# Reshaping a minibinder against a glutamine amidotransferase domain protein

The starting design is a helical minibinder of 64 residues that lays its first two helices against a glutamine amidotransferase domain-containing protein from Candidatus Verstraetearchaeota. All structures and binding changes here come from computational prediction, and none is measured.

Target sequence, possibly a single domain: MEIPVIFLGGQYNHLIVRALKEIGVSSRLVLPQAAMDAVKGANGLIMGGGPYSVNDGLARFGALPEIVESAGFPILGICLSHQLIGKILGGEVVKGRRPEYGRTVIRVIDEDDILAGVGSEFVAWASHNDEVVRTGRERFTVLAESEFCGVEALRAEGREVYGVQFHPEVAETPVGKQILKNFAGICKS

Starting binder: SKEFEKYKAEVEAEVVKKFLKEMKDNEGSIKEQAKILDKFNELFDMHDNAKTNDDLDEILRFIQ

On binder helix 1, E12 forms a salt bridge with target R18, V16 rests on target H14, and L20 meets target Q11. Binder F19 and M23 lie against target F7.

On helix 2, binder L37 covers target F7, L29, V30 and L31, and binder N41 hydrogen-bonds to the backbone of target L29. Further along, binder F44 lies across target V17, R18 and K21, and binder D45 pairs with that lysine.

## Round 1: L20→F and N53→D

Binder L20 touches target Q11, while N53, on helix 3, has no steady partner. Together the changes are expected to help, and both carry forward. F20 keeps target Q11 and reaches F7 and G9 as well. The ring's wider coverage could be the reason, but its effect cannot be separated from that of the new charge at 53.

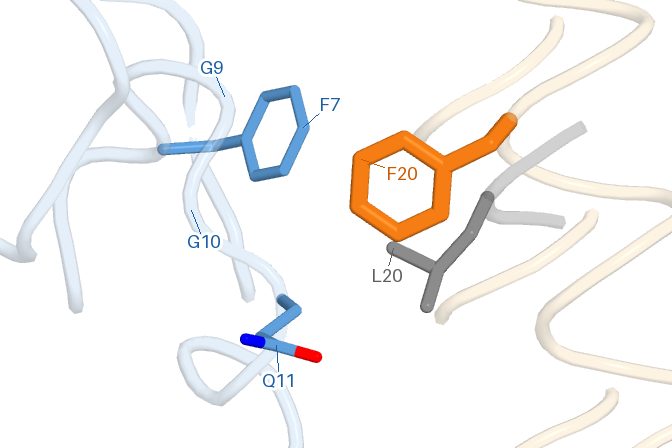
L20→F beside target F7, G9, G10 and Q11, with the old side chain gray, the new one orange and target residues blue. Here and below, any dashes link polar atoms that lie close in one sampled model; the text goes by what most predictions agree on, which may be fewer bonds.

## Round 2: E12→M and N41→F

Binder E12 now hydrogen-bonds to target H14 besides pairing with R18, and binder N41 holds the backbone of target L29. These changes are expected to hurt badly and are dropped. M12 only grazes its old partners, and F41 rests on target V17 and R28 without the backbone bond. Hydrophobic contact probably cannot replace these polar links, though either change could dominate.

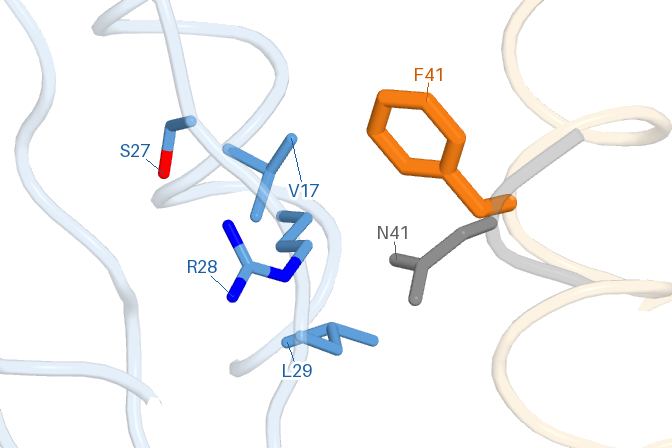
N41→F with target V17, S27, R28 and L29.

## Round 3: F20→Y and M23→E

Binder F20 covers target F7, G9 and Q11, and binder M23 also leans on F7. The pair is expected to make little difference, so the round 1 design stays. Y20 adds hydrogen bonds to target Q11 and H14, and E23 still reaches F7. The new bonds may only repay the cost of taking polar groups out of water.

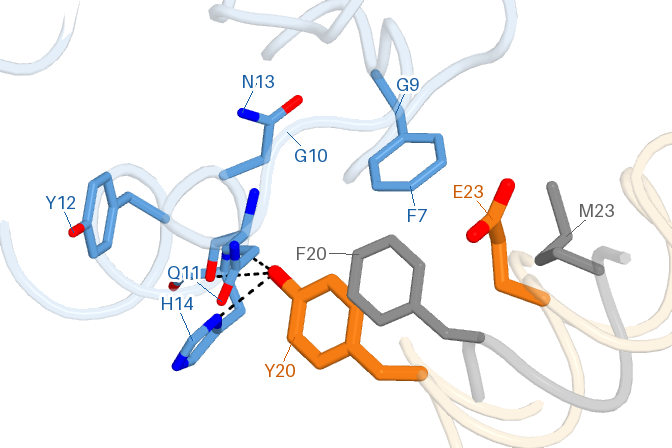
F20→Y and M23→E near target F7 and the stretch from G9 to H14.

## Round 4: F20→S

Serine replaces the binder ring lying over target F7, G9 and Q11. Predicted binding hardly moves, and F20 stays. S20 makes no lasting contact, while binder F19 picks up target L29 and binder Q33 picks up target L31. Either those contacts compensate or the ring contributes little.

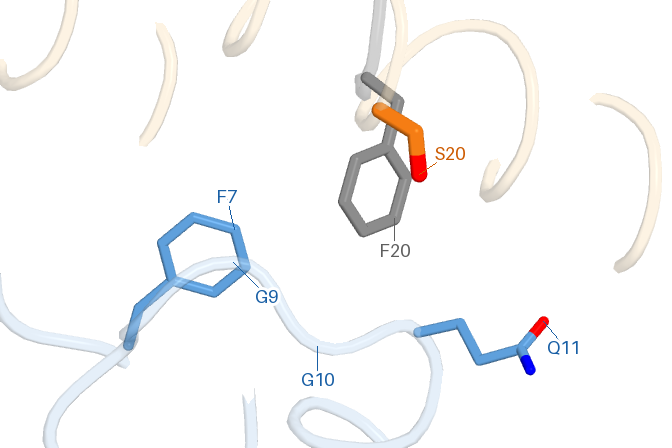
F20→S beside target F7, G9, G10 and Q11.

## Round 5: F19→R and D48→K

Binder F19 sits on target F7, and binder D48 forms a salt bridge with target R18. The combination is expected to hurt and is set aside. R19 keeps F7 and bonds to the backbone of target G10, but K48 lies against R18 with no salt bridge. Putting like charges together is a plausible cost, although R19 may share the blame.

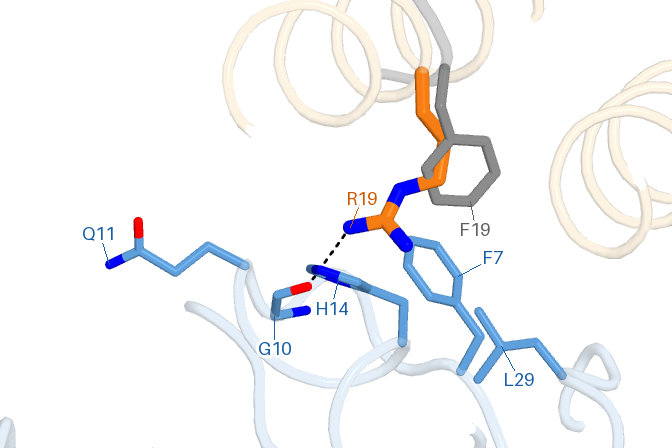
F19→R with target F7, G10, Q11, H14 and L29.

## Round 6: L37→W

Binder L37 nestles among target F7, L29, V30 and L31. Tryptophan here is expected to hurt severely, so leucine remains. The prediction no longer places the binder with confidence, leaving no new contacts to read. Most likely the indole is too bulky for helix 2 to settle on this hydrophobic patch.

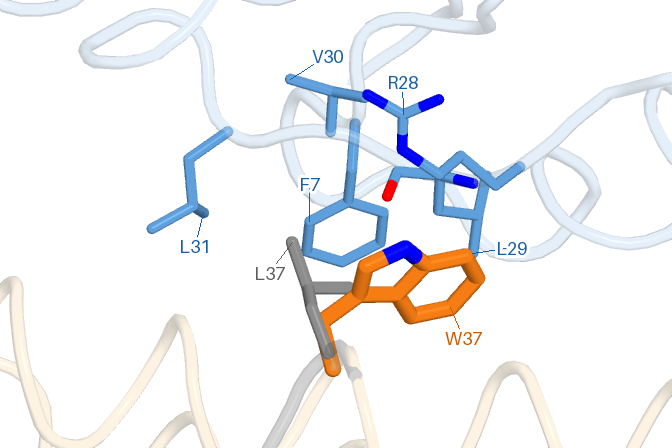
L37→W laid onto the earlier design's pose, with target F7, R28, L29, V30 and L31.

## Round 7: F19→L

The ring of binder F19 contacts target F7. Leucine is expected to help, and it joins the best design so far. L19 touches the same target residue, so the contacts do not explain the gain. A smaller aliphatic side chain may simply fit more comfortably.

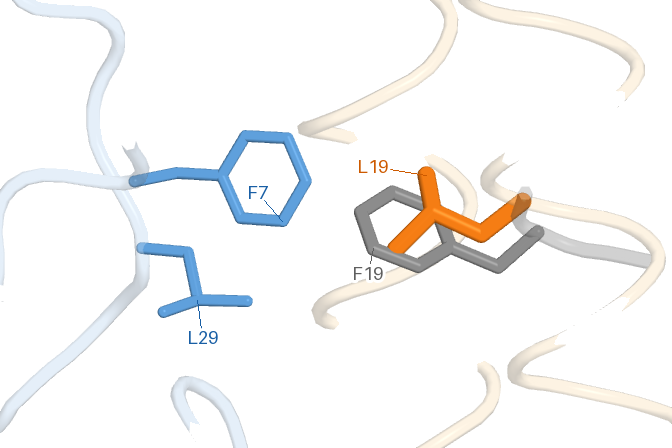
F19→L next to target F7 and L29.

## Round 8: E32→Q

Binder E32, on helix 2, has no steady contact with the target. Removing its charge is expected to neither help nor hurt, and the change is not kept. Q32 is equally uninvolved, which probably accounts for the indifference.

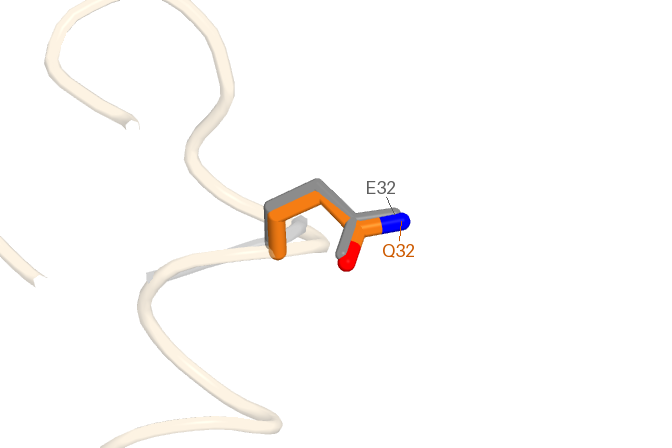
E32→Q, with no target residue near enough to draw.

## Round 9: D45→W and H47→E

Binder D45 pairs with target K21, while binder H47 just brushes target R18. Changing both is expected to hurt, and neither carries forward. E47 gains a salt bridge to R18, but W45 scarcely reaches K21, and binder F44 loses target L29. The new charge pair apparently does not make up for what is lost.

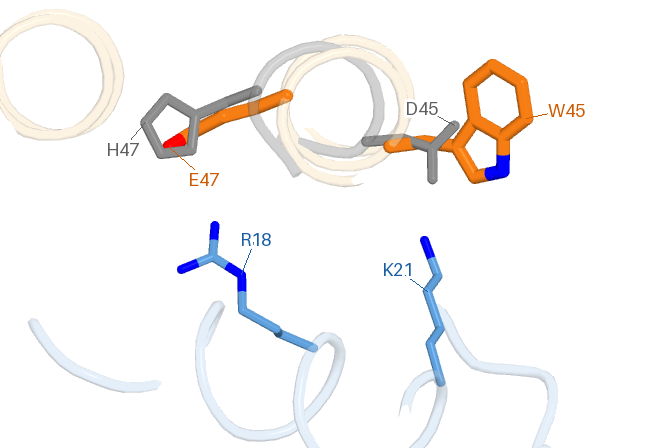
D45→W and H47→E facing target R18 and K21.

## Round 10: N41→W and F44→G

Binder N41 lies against target R28 and bonds to the L29 backbone, and binder F44 now rests on target H14 and L29. This pair is expected to hurt greatly and is discarded. No reliable bound arrangement emerges. Crowding at 41, loss of its hydrogen bond and a helix-weakening glycine in place of a ring could all contribute.

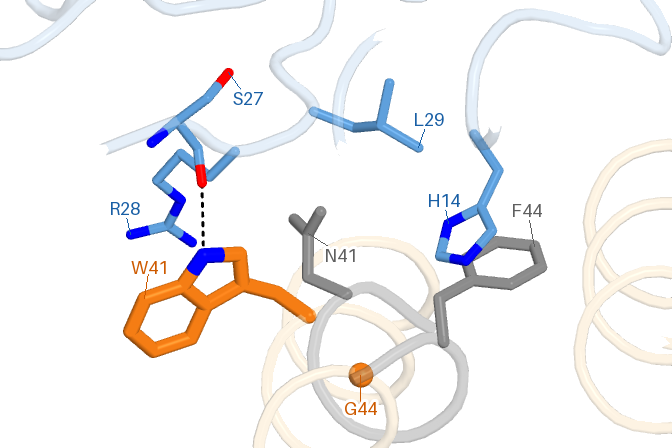
N41→W and F44→G with target H14, S27, R28 and L29.

## Round 11: L43→A

Binder L43 is on helix 2 but makes no persistent target contact. Alanine is expected to be about neutral, so the round 7 design stands. A43 also stays clear of the target. Elsewhere, binder D38 pairs with target R28 and binder H47 bonds to target R18, without evident benefit.

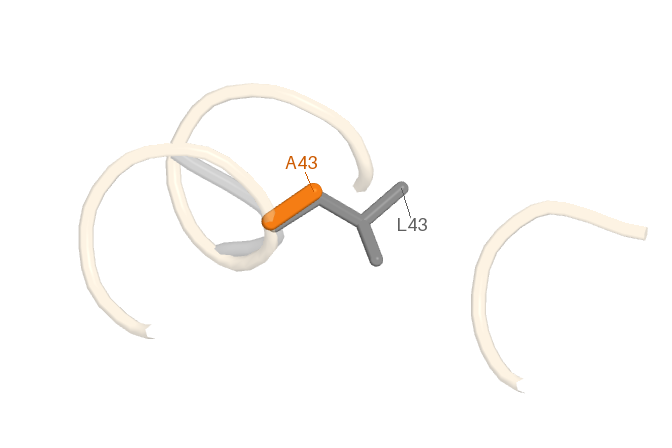
L43→A, with no target residue within drawing distance.

## Round 12: F20→L and L43→A

Binder F20 currently spans target F7, G9, G10 and Q11, while binder L43 has no regular partner. The two changes are expected to help, and both enter the best design so far. L20 touches target F7, G9 and Q11, binder V16 gains target Q11, and binder Q33 gains target L31.

Since L43→A alone is neutral, the gain points to leucine at 20, at least alongside A43. Round 1 makes the opposite swap with different neighbors and a different accompanying change, so the preference here may depend on context.

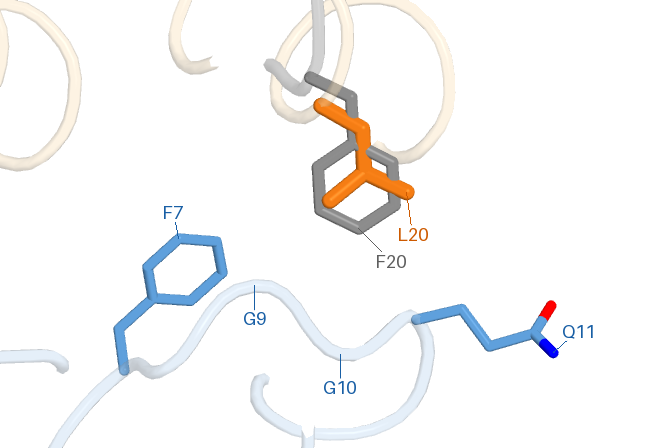
F20→L beside target F7, G9, G10 and Q11.

## Round 13: L37→W

In the updated binder, L37 still sits among target F7, L29, V30 and L31. Tryptophan is again expected to hurt a great deal and is rejected. The binder's placement becomes uncertain, as in round 6. The same result in both backgrounds supports the idea of a size limit here.

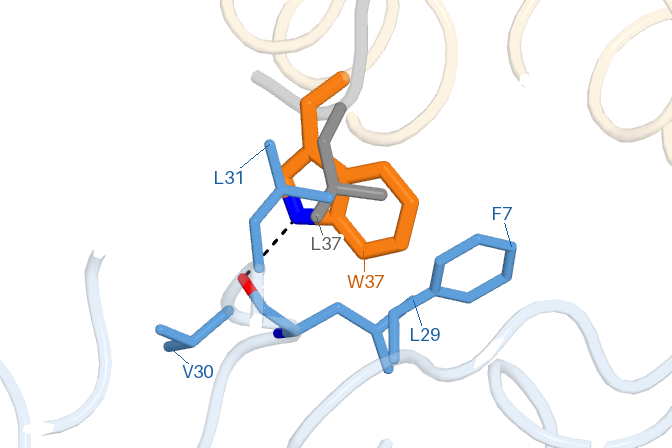
L37→W with target F7, L29, V30 and L31.

## Round 14: E12→W and A34→G

Binder E12 links to target H14 and R18, and binder A34 lightly touches target L31. These changes are expected to hurt sharply and are left behind. W12 lies on R18 without either polar link, G34 still only skims L31, and binder L19 and L20 both lose target F7. As in round 2, losing the glutamate is a likely cause, though glycine may also loosen helix 2.

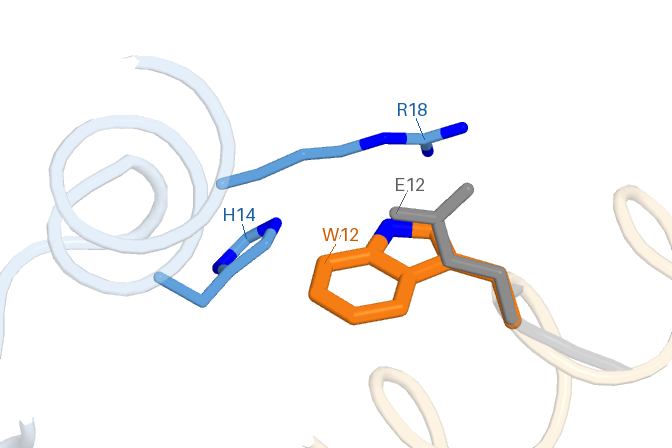
E12→W near target H14 and R18, with the old binder laid onto the new pose.

## Round 15: Q33→M and D38→R

Binder Q33 leans on target L31, and binder D38 forms a salt bridge with target R28. Little effect is expected, and the round 12 design is retained. M33 keeps the L31 contact, whereas R38 finds no stable partner. That salt bridge looks dispensable, consistent with round 11.

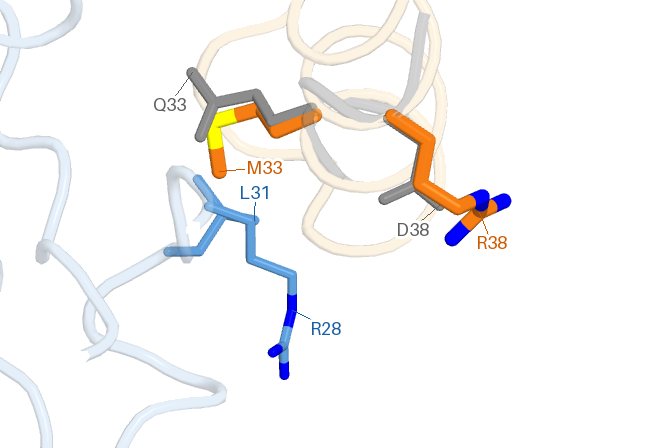
Q33→M and D38→R with target R28 and L31.

## Round 16: F44→S and D48→F

Binder F44 covers target H14 and L29, and binder D48 pairs with target R18. The changes are expected to hurt, so both original residues stay. S44 hydrogen-bonds to target K21, and F48 lies against target K21 and E22. These contacts seem a poor trade for the lost packing and salt bridge, though the two effects cannot be separated.

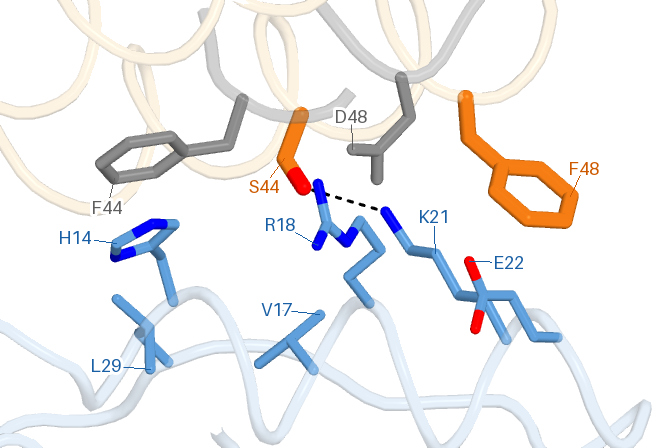
F44→S and D48→F among target H14, V17, R18, K21, E22 and L29.

## Round 17: F62→L

Binder F62, on helix 3, does not steadily engage the target. Leucine is expected to leave binding much the same and is not adopted. L62 makes no lasting contact either, and the fold presumably tolerates the smaller side chain.

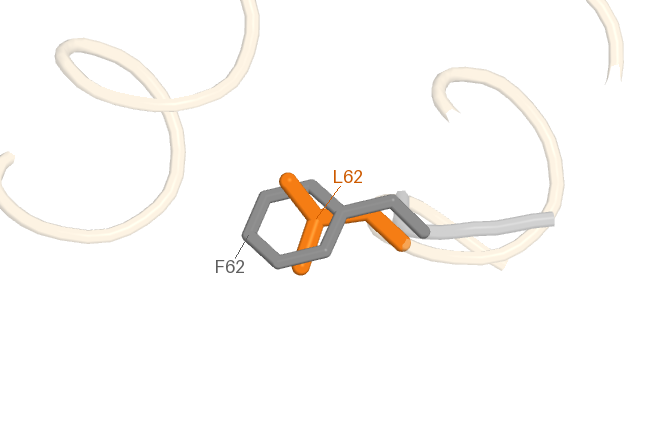
F62→L, with no target residue close enough to show.

## Round 18: N41→W and F44→N

Binder N41 contacts target R28 and holds the L29 backbone, while binder F44 lies on target H14 and L29. The pair is expected to hurt heavily and is dropped. The complex cannot be modelled with confidence. Asparagine at 44 does not avoid the outcome seen with glycine, but both variants carry W41 and lack the ring at 44, so either could be responsible.

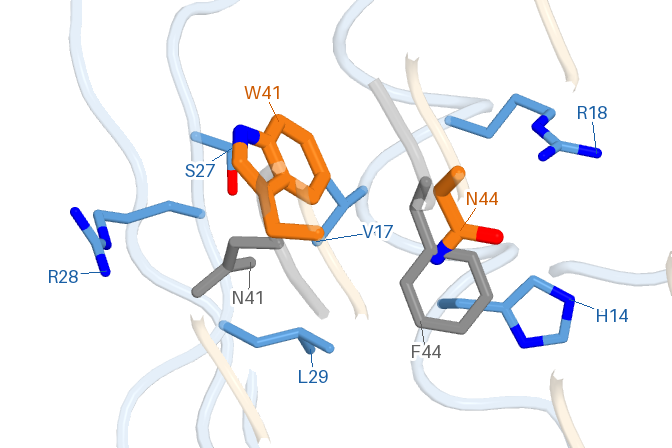
N41→W and F44→N with target H14, V17, R18, S27, R28 and L29.

## The resulting design and what the target favors

The best design overall comes from round 12 and differs from the start by F19→L, L43→A and N53→D. Its interface is confidently modelled, and it is predicted to bind far better than the start.

Final binder: SKEFEKYKAEVEAEVVKKLLKEMKDNEGSIKEQAKILDKFNEAFDMHDNAKTDDDLDEILRFIQ

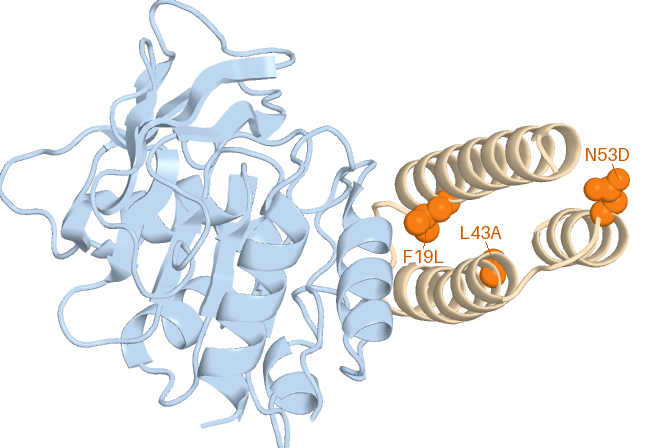
The final complex, with the target pale blue, the binder pale orange and side chains that differ from the start as orange spheres.

The predictions favor medium-sized hydrophobic side chains over the target patch of F7 and L29 to L31: leucine at binder 37 rather than tryptophan, and at 19 rather than phenylalanine. Binder position 20 is more tolerant, with leucine preferred alongside L19 and A43. Nearby, the favored design keeps binder N41 to bond with the target L29 backbone and binder F44 to cover target H14 and L29.

Opposite the target's basic helix, the predictions favor acids: binder E12 and D48 for target R18, and binder D45 for target K21. The evidence for these, as for N41 and F44, comes only from paired changes. Binder positions 32, 33, 38, 43 and 62 tolerate the replacements tried. The changes to avoid are extra bulk at 37 or 41, removal of the ring at 44, and hydrophobic or positive side chains in place of the acids facing target R18 and K21.